# Mutating a nanobody against a DUF402 protein

Our target was a DUF402 domain-containing protein from Gemmatimonadota: MPQVEVRYRRPPDRLDVFVQDLVVDRSDIKVTLHDPSTVGTTVKVGDRVIFEPDAPIVWFVFPGGWYDVGRFHLEDGTFTGYYVNLIAPPLLEARTWTMVDLCLDLWIDRDGRFRVLDQDEFDEAVDRHWIDPATARRARRELDRLVSELRAGKFPPDWMVEFDLERARGLRARDDLASGSDW

Our starting nanobody, numbered sequentially along its chain, was: QVQLVESGGGLVQAGDSLRLSCAASGRTFGTDALAWFRQAPGKEREFVAAIDRKGRNMYYADSVRGRFTISKDNAKNTVNLRMNSLKSEDTAIYYCAAAKLTPPRPFRYDPEPQYWGQGTQVTVSS

The two are predicted to dock like this:
Amino acid sequence: MPQVEVRYRRPPDRLDVFVQDLVVDRSDIKVTLHDPSTVGTTVKVGDRVIFEPDAPIVWFVFPGGWYDVGRFHLEDGTFTGYYVNLIAPPLLEARTWTMVDLCLDLWIDRDGRFRVLDQDEFDEAVDRHWIDPATARRARRELDRLVSELRAGKFPPDWMVEFDLERARGLRARDDLASGSDW
Amino acid sequence: QVQLVESGGGLVQAGDSLRLSCAASGRTFGTDALAWFRQAPGKEREFVAAIDRKGRNMYYADSVRGRFTISKDNAKNTVNLRMNSLKSEDTAIYYCAAAKLTPPRPFRYDPEPQYWGQGTQVTVSS
């Protein structure tokens, strides 16, 4: 199974690198499996645990897009929701991908309720000029568009909901990289 | 008993490469990563790079992006820092640390050192 090195640049002063399994390689979408994620922390939204240490994550990455989407799980594989990161459009070279985090995130629970996370981090990044003004304005427009799609029931789209952990693990286990128009 | 032993420091010219190694022994309860920090004269100790226990996730300060590479040899339980294109600004004592990776989020981890080595000097002359 091909691996990709996902280089995640976090303004102002971090670069994080994650090695993940590439399970879909299409011109309109890439999908990776981070399993186990080797992340050593519990993540909560409100009082609810949405992610446990080493939990698997299915990532959806969009060429030219201004966000990526993580299908989140507990350590045992129980689905908890979608974590959306606002990013500048990724540089998607064959086995080395570069993403720039724009410090804005959305959480979408299993019931389709959502909340914007990290507004204060985004405001700080803009105030400190860690994110240039044009990029910040574009990130806010992309967030507004995504929120509109969420309210209209258009996001996440059905194909993304149907691409679950079992499917991602099945593609990895068969060493069966999905490419082209069918998956 | 935790022991972290750094090696590979020295005097080099700007533009040169250097490899630091850290040998870790003993149990590091409550830590998820091995890390490098550095301290230049008159400055606070700053994070350089970290790698998780399985060697699949790596974390870098932006100041070393593209120049430094952290890697782990699980068989020897050693962590290496390959430093390319060295600059005079890289002159510092480099410390190996065993660290806890502290979130706020799955992609935003700050290494929190729990155990330190004694350090190795790197000097980059222009």

Nothing here was measured; every structure and every effect on binding is a prediction.

## 1. P103A

We began in CDR3, where the binder's Pro103 rested against the target's Thr41. Set against the starting design, the P103A mutant was predicted to be a far stronger binder. It became our reference, the best design so far.

Alanine only grazed Thr41, but the binder's Phe107 reached the target's Tyr83, while its Arg105 lost a salt bridge to the target's Asp105. Removing a rigid proline may have let the loop settle differently.

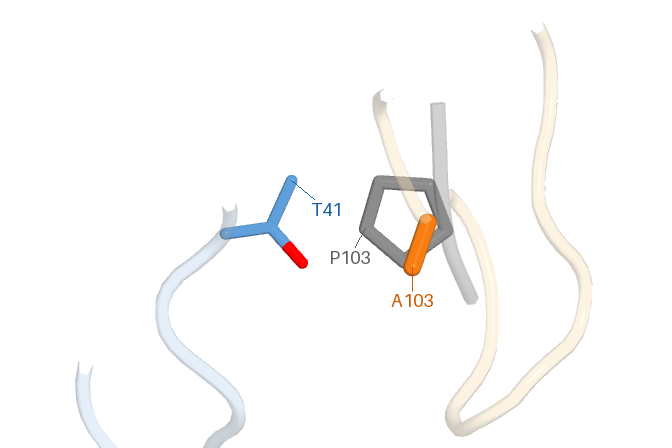
P103A beside the target's Thr41, with the old side chain gray, the new one orange and target residues blue. In every panel, a dashed line is a polar contact in that particular model; the discussion ignores those that don't recur across predictions.

## 2. Y59L

Over in CDR2, Tyr59 lay against the target's Asp16. Computed for Y59L: weaker binding, so the reference stayed.

Leucine still met Asp16, but the binder's Asn57 lost its hydrogen bond to the target's Ser37 backbone. Perhaps a flat ring suited this strand surface better than a branched chain.

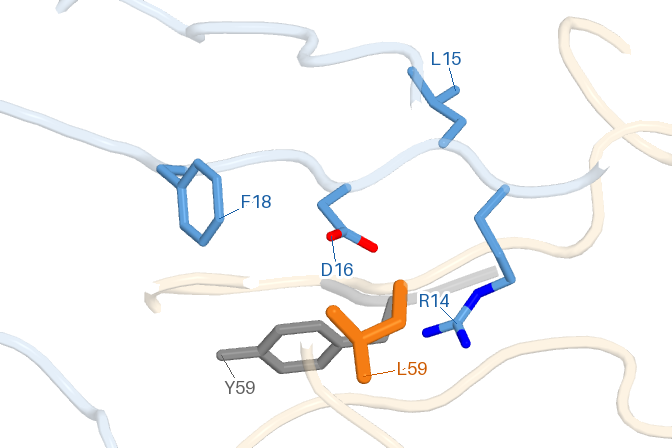
Y59L with the target's Arg14, Leu15, Asp16 and Phe18.

## 3. Y59V

The same tyrosine, lying over the target's Asp16, next became valine. The bottom line on Y59V was much poorer predicted binding.

Valine merely brushed the target's Arg14, Leu15 and Asp16. It was probably too short to cover that strand, and we kept tyrosine.

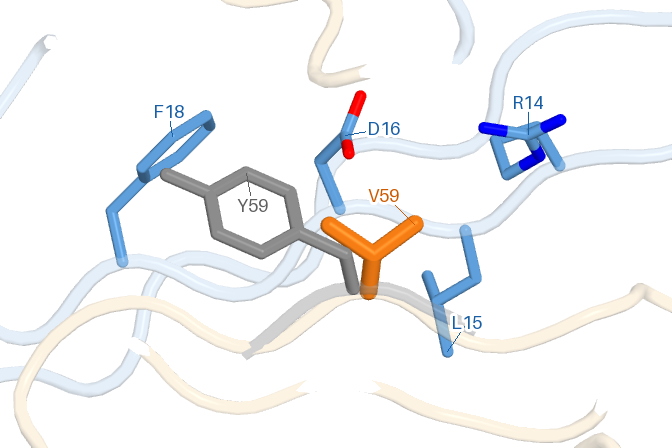
Y59V with the target's Arg14, Leu15, Asp16 and Phe18.

## 4. N57Q

Asn57 in CDR2 touched the target's Phe18 and hydrogen-bonded to His34, Thr38 and the Ser37 backbone. With N57Q, modelled binding worsened sharply.

Glutamine held on to Phe18 and His34 but lost the bonds to Ser37 and Thr38. Notice that the amide was the same: one extra carbon apparently put it out of register. Asparagine stayed.

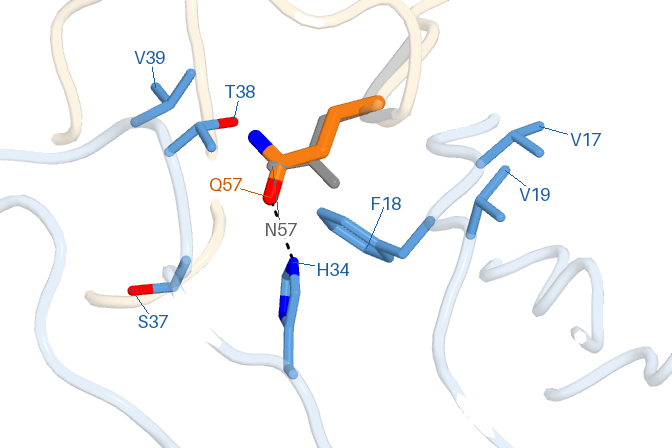
N57Q among the target's Phe18, His34, Ser37 and Thr38.

## 5. F107M

Back in CDR3, Phe107 nestled against the target's Phe72 and Tyr83, its backbone bonded to Arg10. When F107M was applied, the hold on the target was predicted to strengthen, giving us a new reference.

Methionine kept both aromatic partners and also reached the target's Trp59. A flexible, greasy chain plausibly fitted among those rings better than another rigid ring did.

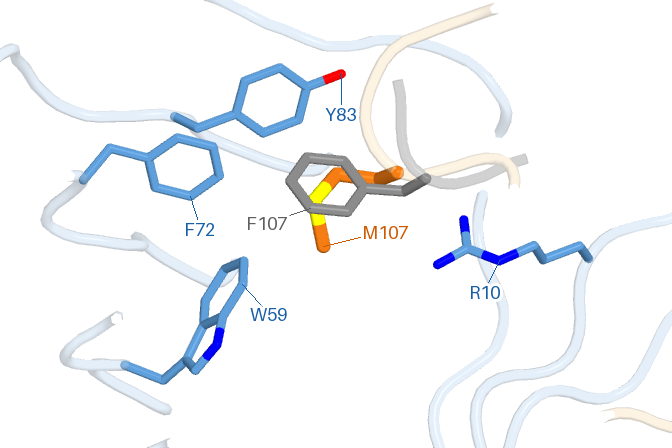
F107M with the target's Arg10, Trp59, Phe72 and Tyr83.

## 6. D32S and R105V

Asp32 in CDR1 skimmed the target's Gly40, while Arg105 in CDR3 formed salt bridges with its Asp118, Asp120 and Glu121. Here we evaluated D32S with R105V, and the result was a far looser predicted binder than the reference.

The mutant could not be placed reliably, so we had no new contacts to read. Valine cannot pair with acids, which suggested a cause, but the serine could also have been responsible. Neither was kept.

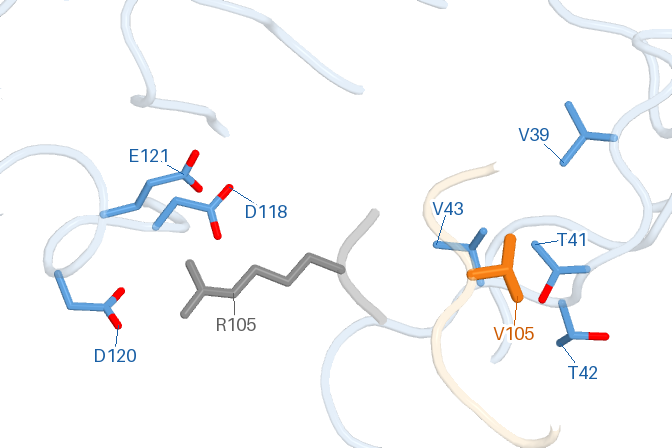
R105V, laid onto the earlier design's pose, near the target's Asp118, Asp120 and Glu121.

## 7. M58Y and R105N

Met58 in CDR2 leaned on the target's Val17 and paired with it backbone to backbone; Arg105 faced the same acidic patch as before. Against the reference, the M58Y and R105N mutant was a weaker binder in the prediction, and we left it behind.

Tyrosine preserved the Val17 contacts and added a hydrogen bond to the target's Glu5. Asparagine offered only a hydrogen bond to Asp118. The lost charge likely mattered, though the pair could not be separated.

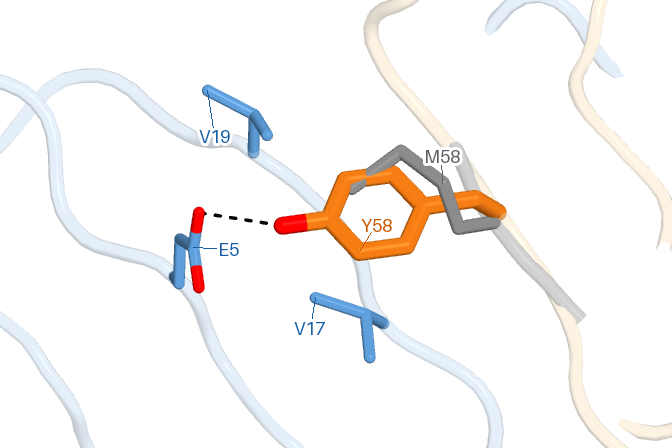
M58Y with the target's Glu5, Val17 and Val19.

## 8. L34I and P106I

Leu34 in CDR1 had no consistent contact with the target, whereas Pro106 in CDR3 sat against its Val43 and Tyr83. Computed for L34I with P106I: tighter binding. Both went into the reference.

The binder's Ile34 stayed out of the interface, and Ile106 added the target's Phe72 to proline's partners. Fuller occupation of this hydrophobic patch seemed the natural explanation, although neither mutation was tested alone.

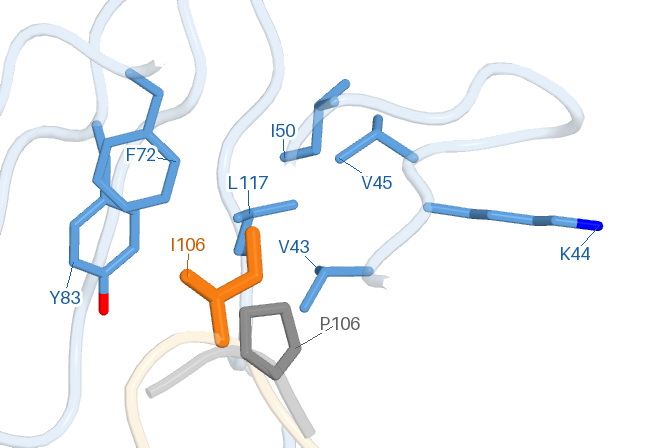
P106I among the target's Val43, Ile50, Phe72 and Tyr83.

## 9. Y59M and R105N

By now Tyr59 covered the target's Asp16 and Phe18, and Arg105 bridged to its Asp118 and Asp120 while touching Glu121. The bottom line on Y59M with R105N was a large predicted loss of binding, so the reference stood.

Both new side chains made only glancing contact, and the binder's Met107 slipped off the target's Phe72 and Tyr83. Giving up a ring and a charge together probably loosened both loops.

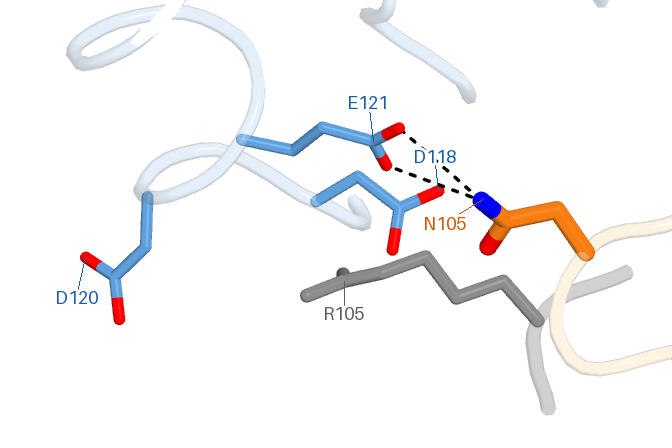
R105N facing the target's Asp118, Asp120 and Glu121.

## 10. D52N and P104T

Asp52 in CDR2 hydrogen-bonded to the target's Thr38, and Pro104 in CDR3 had no lasting partner. With D52N and P104T, predicted binding held about level, and the reference was unchanged.

The binder's Asn52 and Asn57 both bonded to the Thr38 backbone instead, while Thr104 remained free. Apparently a neutral polar group could serve at position 52.

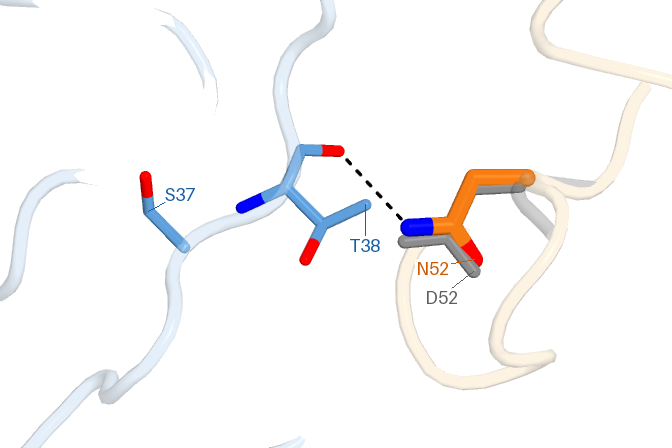
D52N beside the target's Ser37 and Thr38.

## 11. Y109S

Tyr109 in CDR3 touched the target's Phe18 and Val39, with a backbone hydrogen bond to Arg14. When Y109S was applied, binding was expected to persist essentially unchanged, so we kept the reference.

Serine retained the Arg14 bond and made another to the Val39 backbone, while the binder's Met107 moved against Val39. These gains may have offset the missing ring.

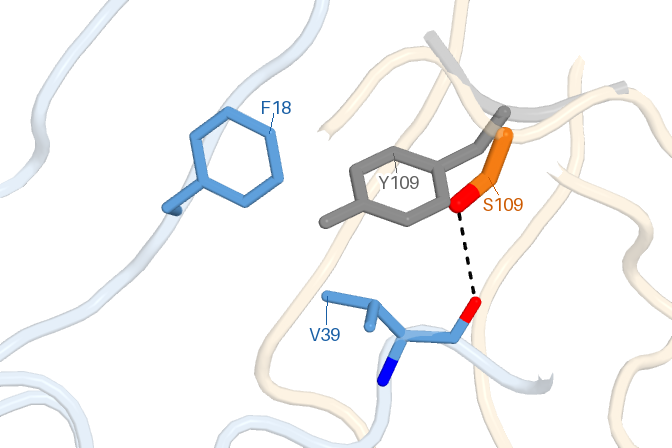
Y109S with the target's Phe18 and Val39.

## 12. M107S

The binder's Met107 was now surrounded by the target's Phe18, Trp59, Phe72 and Tyr83, with its backbone bonded to Arg10. We evaluated M107S, and it came out as a much looser predicted binder than the reference.

Only the backbone bond survived. A small, polar serine presumably left the aromatic pocket empty, so methionine stayed.

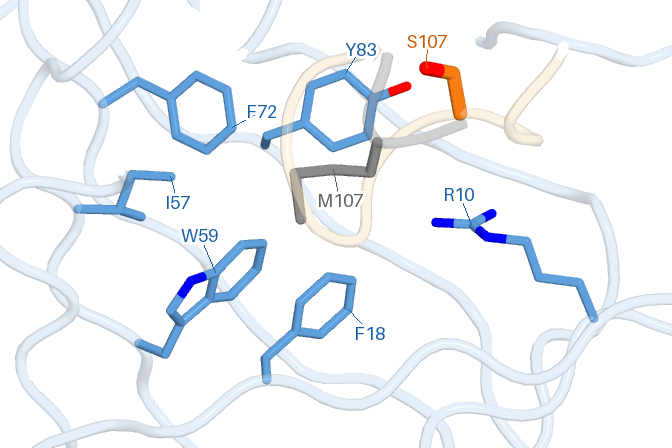
M107S with the target's Arg10, Phe18, Trp59, Phe72 and Tyr83.

## 13. R53L, K54W, R56Y and R108K

In CDR2, Arg53 paired with the target's Asp54, Lys54 touched its Thr38, and Arg56 engaged its Val19 and Asp21. In CDR3, Arg108 lay by the target's Arg10 and bridged to its Asp101, Asp105 and Glu121. Set against the reference, the mutant carrying R53L, K54W, R56Y and R108K was predicted to bind far more weakly.

No trustworthy binding arrangement emerged. Lost salt bridges and added bulk were both plausible causes, but we could not single out any mutation, and none was kept.

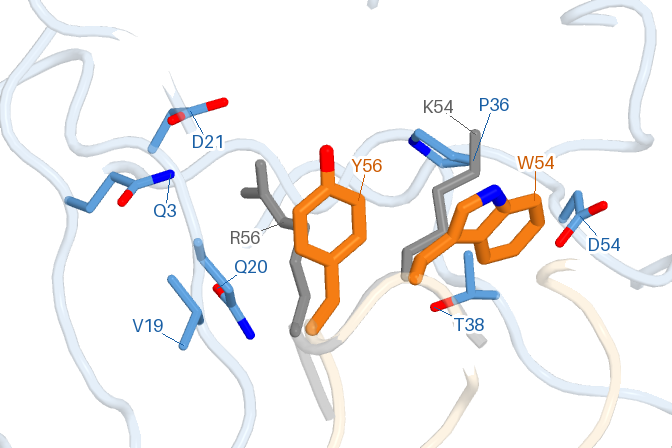
R56Y and K54W, laid onto the earlier design's pose, near the target's Val19, Asp21 and Thr38.

## 14. D32N

We returned to the binder's Asp32, which only just reached the target's Gly40. Computed for D32N: much weaker binding, leaving the reference in place.

Asparagine made no persistent contact, and the binder's Arg105 lost its bridge to the target's Asp120. The contacts did not really explain so large a drop. The aspartate may have helped organize the binder's own loops, which would also fit mutant 6.

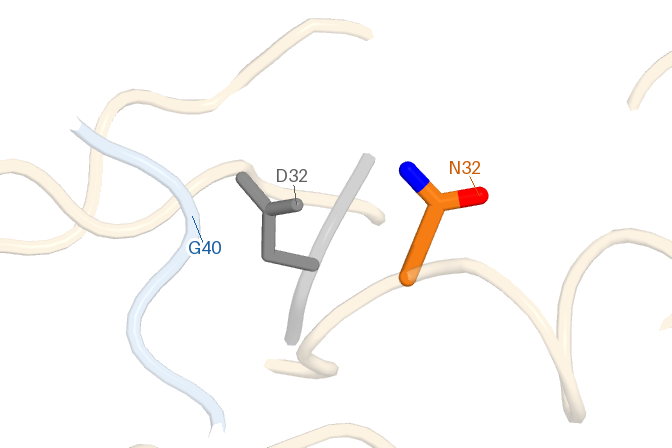
D32N near the target's Gly40.

## 15. F29S and D52N

Phe29 in CDR1 had no regular partner on the target, and Asp52 was bonded to the target's Thr38. The bottom line on F29S with D52N was that predicted binding was largely unaffected; the reference remained.

The binder's Ser29 stayed clear of the interface, and Asn52 again turned to the Thr38 backbone. As before, one hydrogen bond seemed to stand in for another.

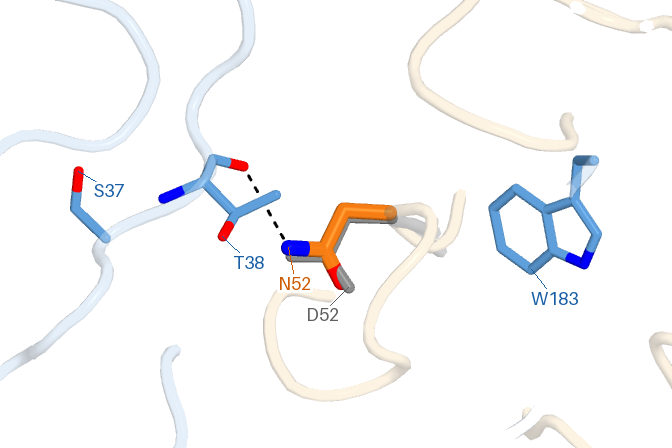
D52N with the target's Ser37, Thr38 and Trp183.

## 16. N57V and Y59R

Asn57 held its hydrogen bonds to the target's His34, Ser37 and Thr38, while Tyr59 spanned its Asp16 and Phe18. With N57V and Y59R, computed binding worsened greatly, and we kept neither.

Valine touched Phe18 but could not make those bonds. Arginine, rather than pairing with Asp16, landed beside the target's positively charged Arg14, and nearby framework contacts fell away. Both mutations probably contributed.

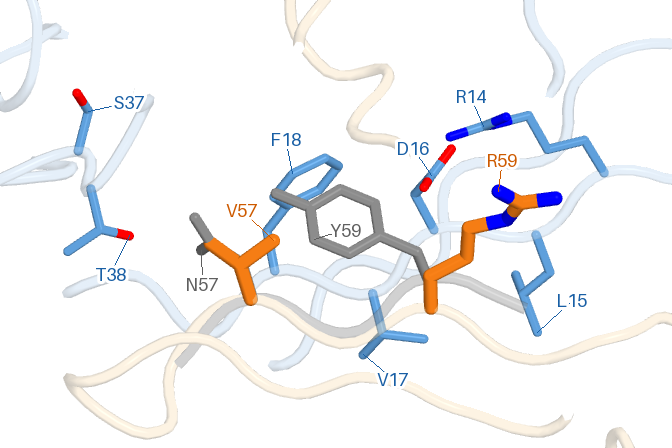
N57V and Y59R with the target's Arg14, Asp16, Phe18, Ser37 and Thr38.

## 17. M107N

Next came asparagine for Met107, which occupied the target's pocket of Phe18, Trp59, Phe72 and Tyr83. When M107N was applied, binding was expected to weaken, so the reference stood.

Asparagine lay against the target's Arg10, kept the backbone bond to it and hydrogen-bonded to Asn85, but abandoned the rings. The polar contacts seemed to make up only part of that loss.

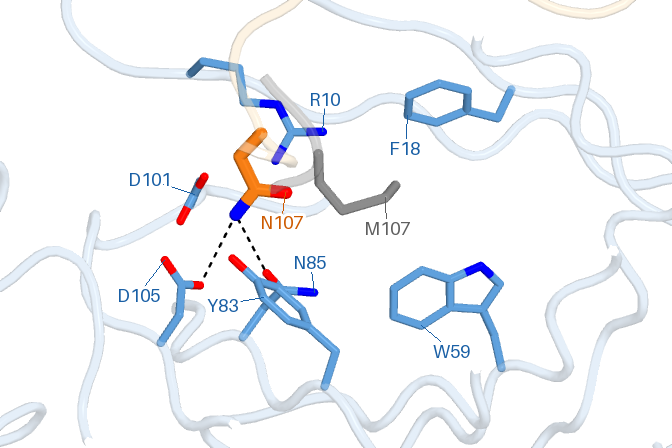
M107N with the target's Arg10, Trp59, Tyr83 and Asn85.

## 18. F29S, K54S, P104T and D110N

The binder's Phe29 and Pro104 had no stable target contacts, Lys54 touched the target's Thr38, and Asp110 in CDR3 formed a salt bridge with its Arg14. We evaluated F29S, K54S, P104T and D110N together, and obtained a tighter predicted binder than the reference. All were carried forward.

Ser54 added a hydrogen bond to Thr38, and Asn110 kept Arg14 through a hydrogen bond. The binder's Arg105 gained a bridge to the target's Glu121, and Met107 reached the target's Ile57. Ser29 and Thr104 still sat apart. Since those two had appeared in neutral mutants, positions 54 and 110 were the likelier contributors, but nothing isolated either.

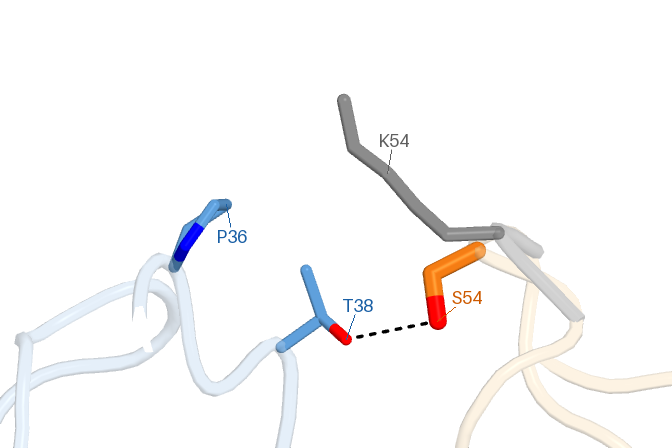
K54S beside the target's Pro36 and Thr38.

## What the predictions favor

That last mutant was our best overall, with a confidently modelled interface and far stronger predicted binding than the start. It carried F29S, L34I, K54S, P103A, P104T, P106I, F107M and D110N: QVQLVESGGGLVQAGDSLRLSCAASGRTSGTDAIAWFRQAPGKEREFVAAIDRSGRNMYYADSVRGRFTISKDNAKNTVNLRMNSLKSEDTAIYYCAAAKLTATRIMRYNPEPQYWGQGTQVTVSS

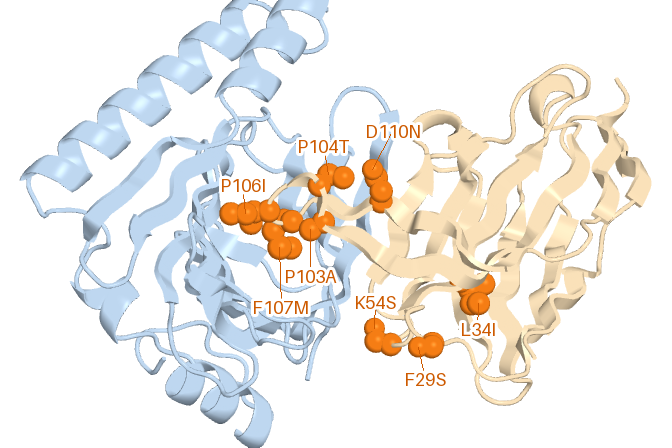
The final complex, with the target pale blue, the binder pale orange and side chains that differ from the start as orange spheres.

So what did this target want? Along its strand from Leu15 to Val19, the predictions favor backbone pairing through binder positions 56, 58 and 60, with tyrosine at 59. They favor asparagine at 57 and small polar groups at 52 and 54 around the target's Thr38.

In CDR3, they favor alanine over proline at 103, and hydrophobic side chains at 106 and 107, here isoleucine and methionine, against the target's Trp59, Phe72 and Tyr83. Arginines at 105 and 108 suit its acidic residues around Glu121, although neither was mutated alone. Positions 29, 104 and 109 appear tolerant.

They argue against polar residues at 107, a longer or nonpolar residue at 57, losing the ring at 59, and stripping positive charges that face the target's acids. They also favor keeping the binder's Asp32, however little of the target it touches.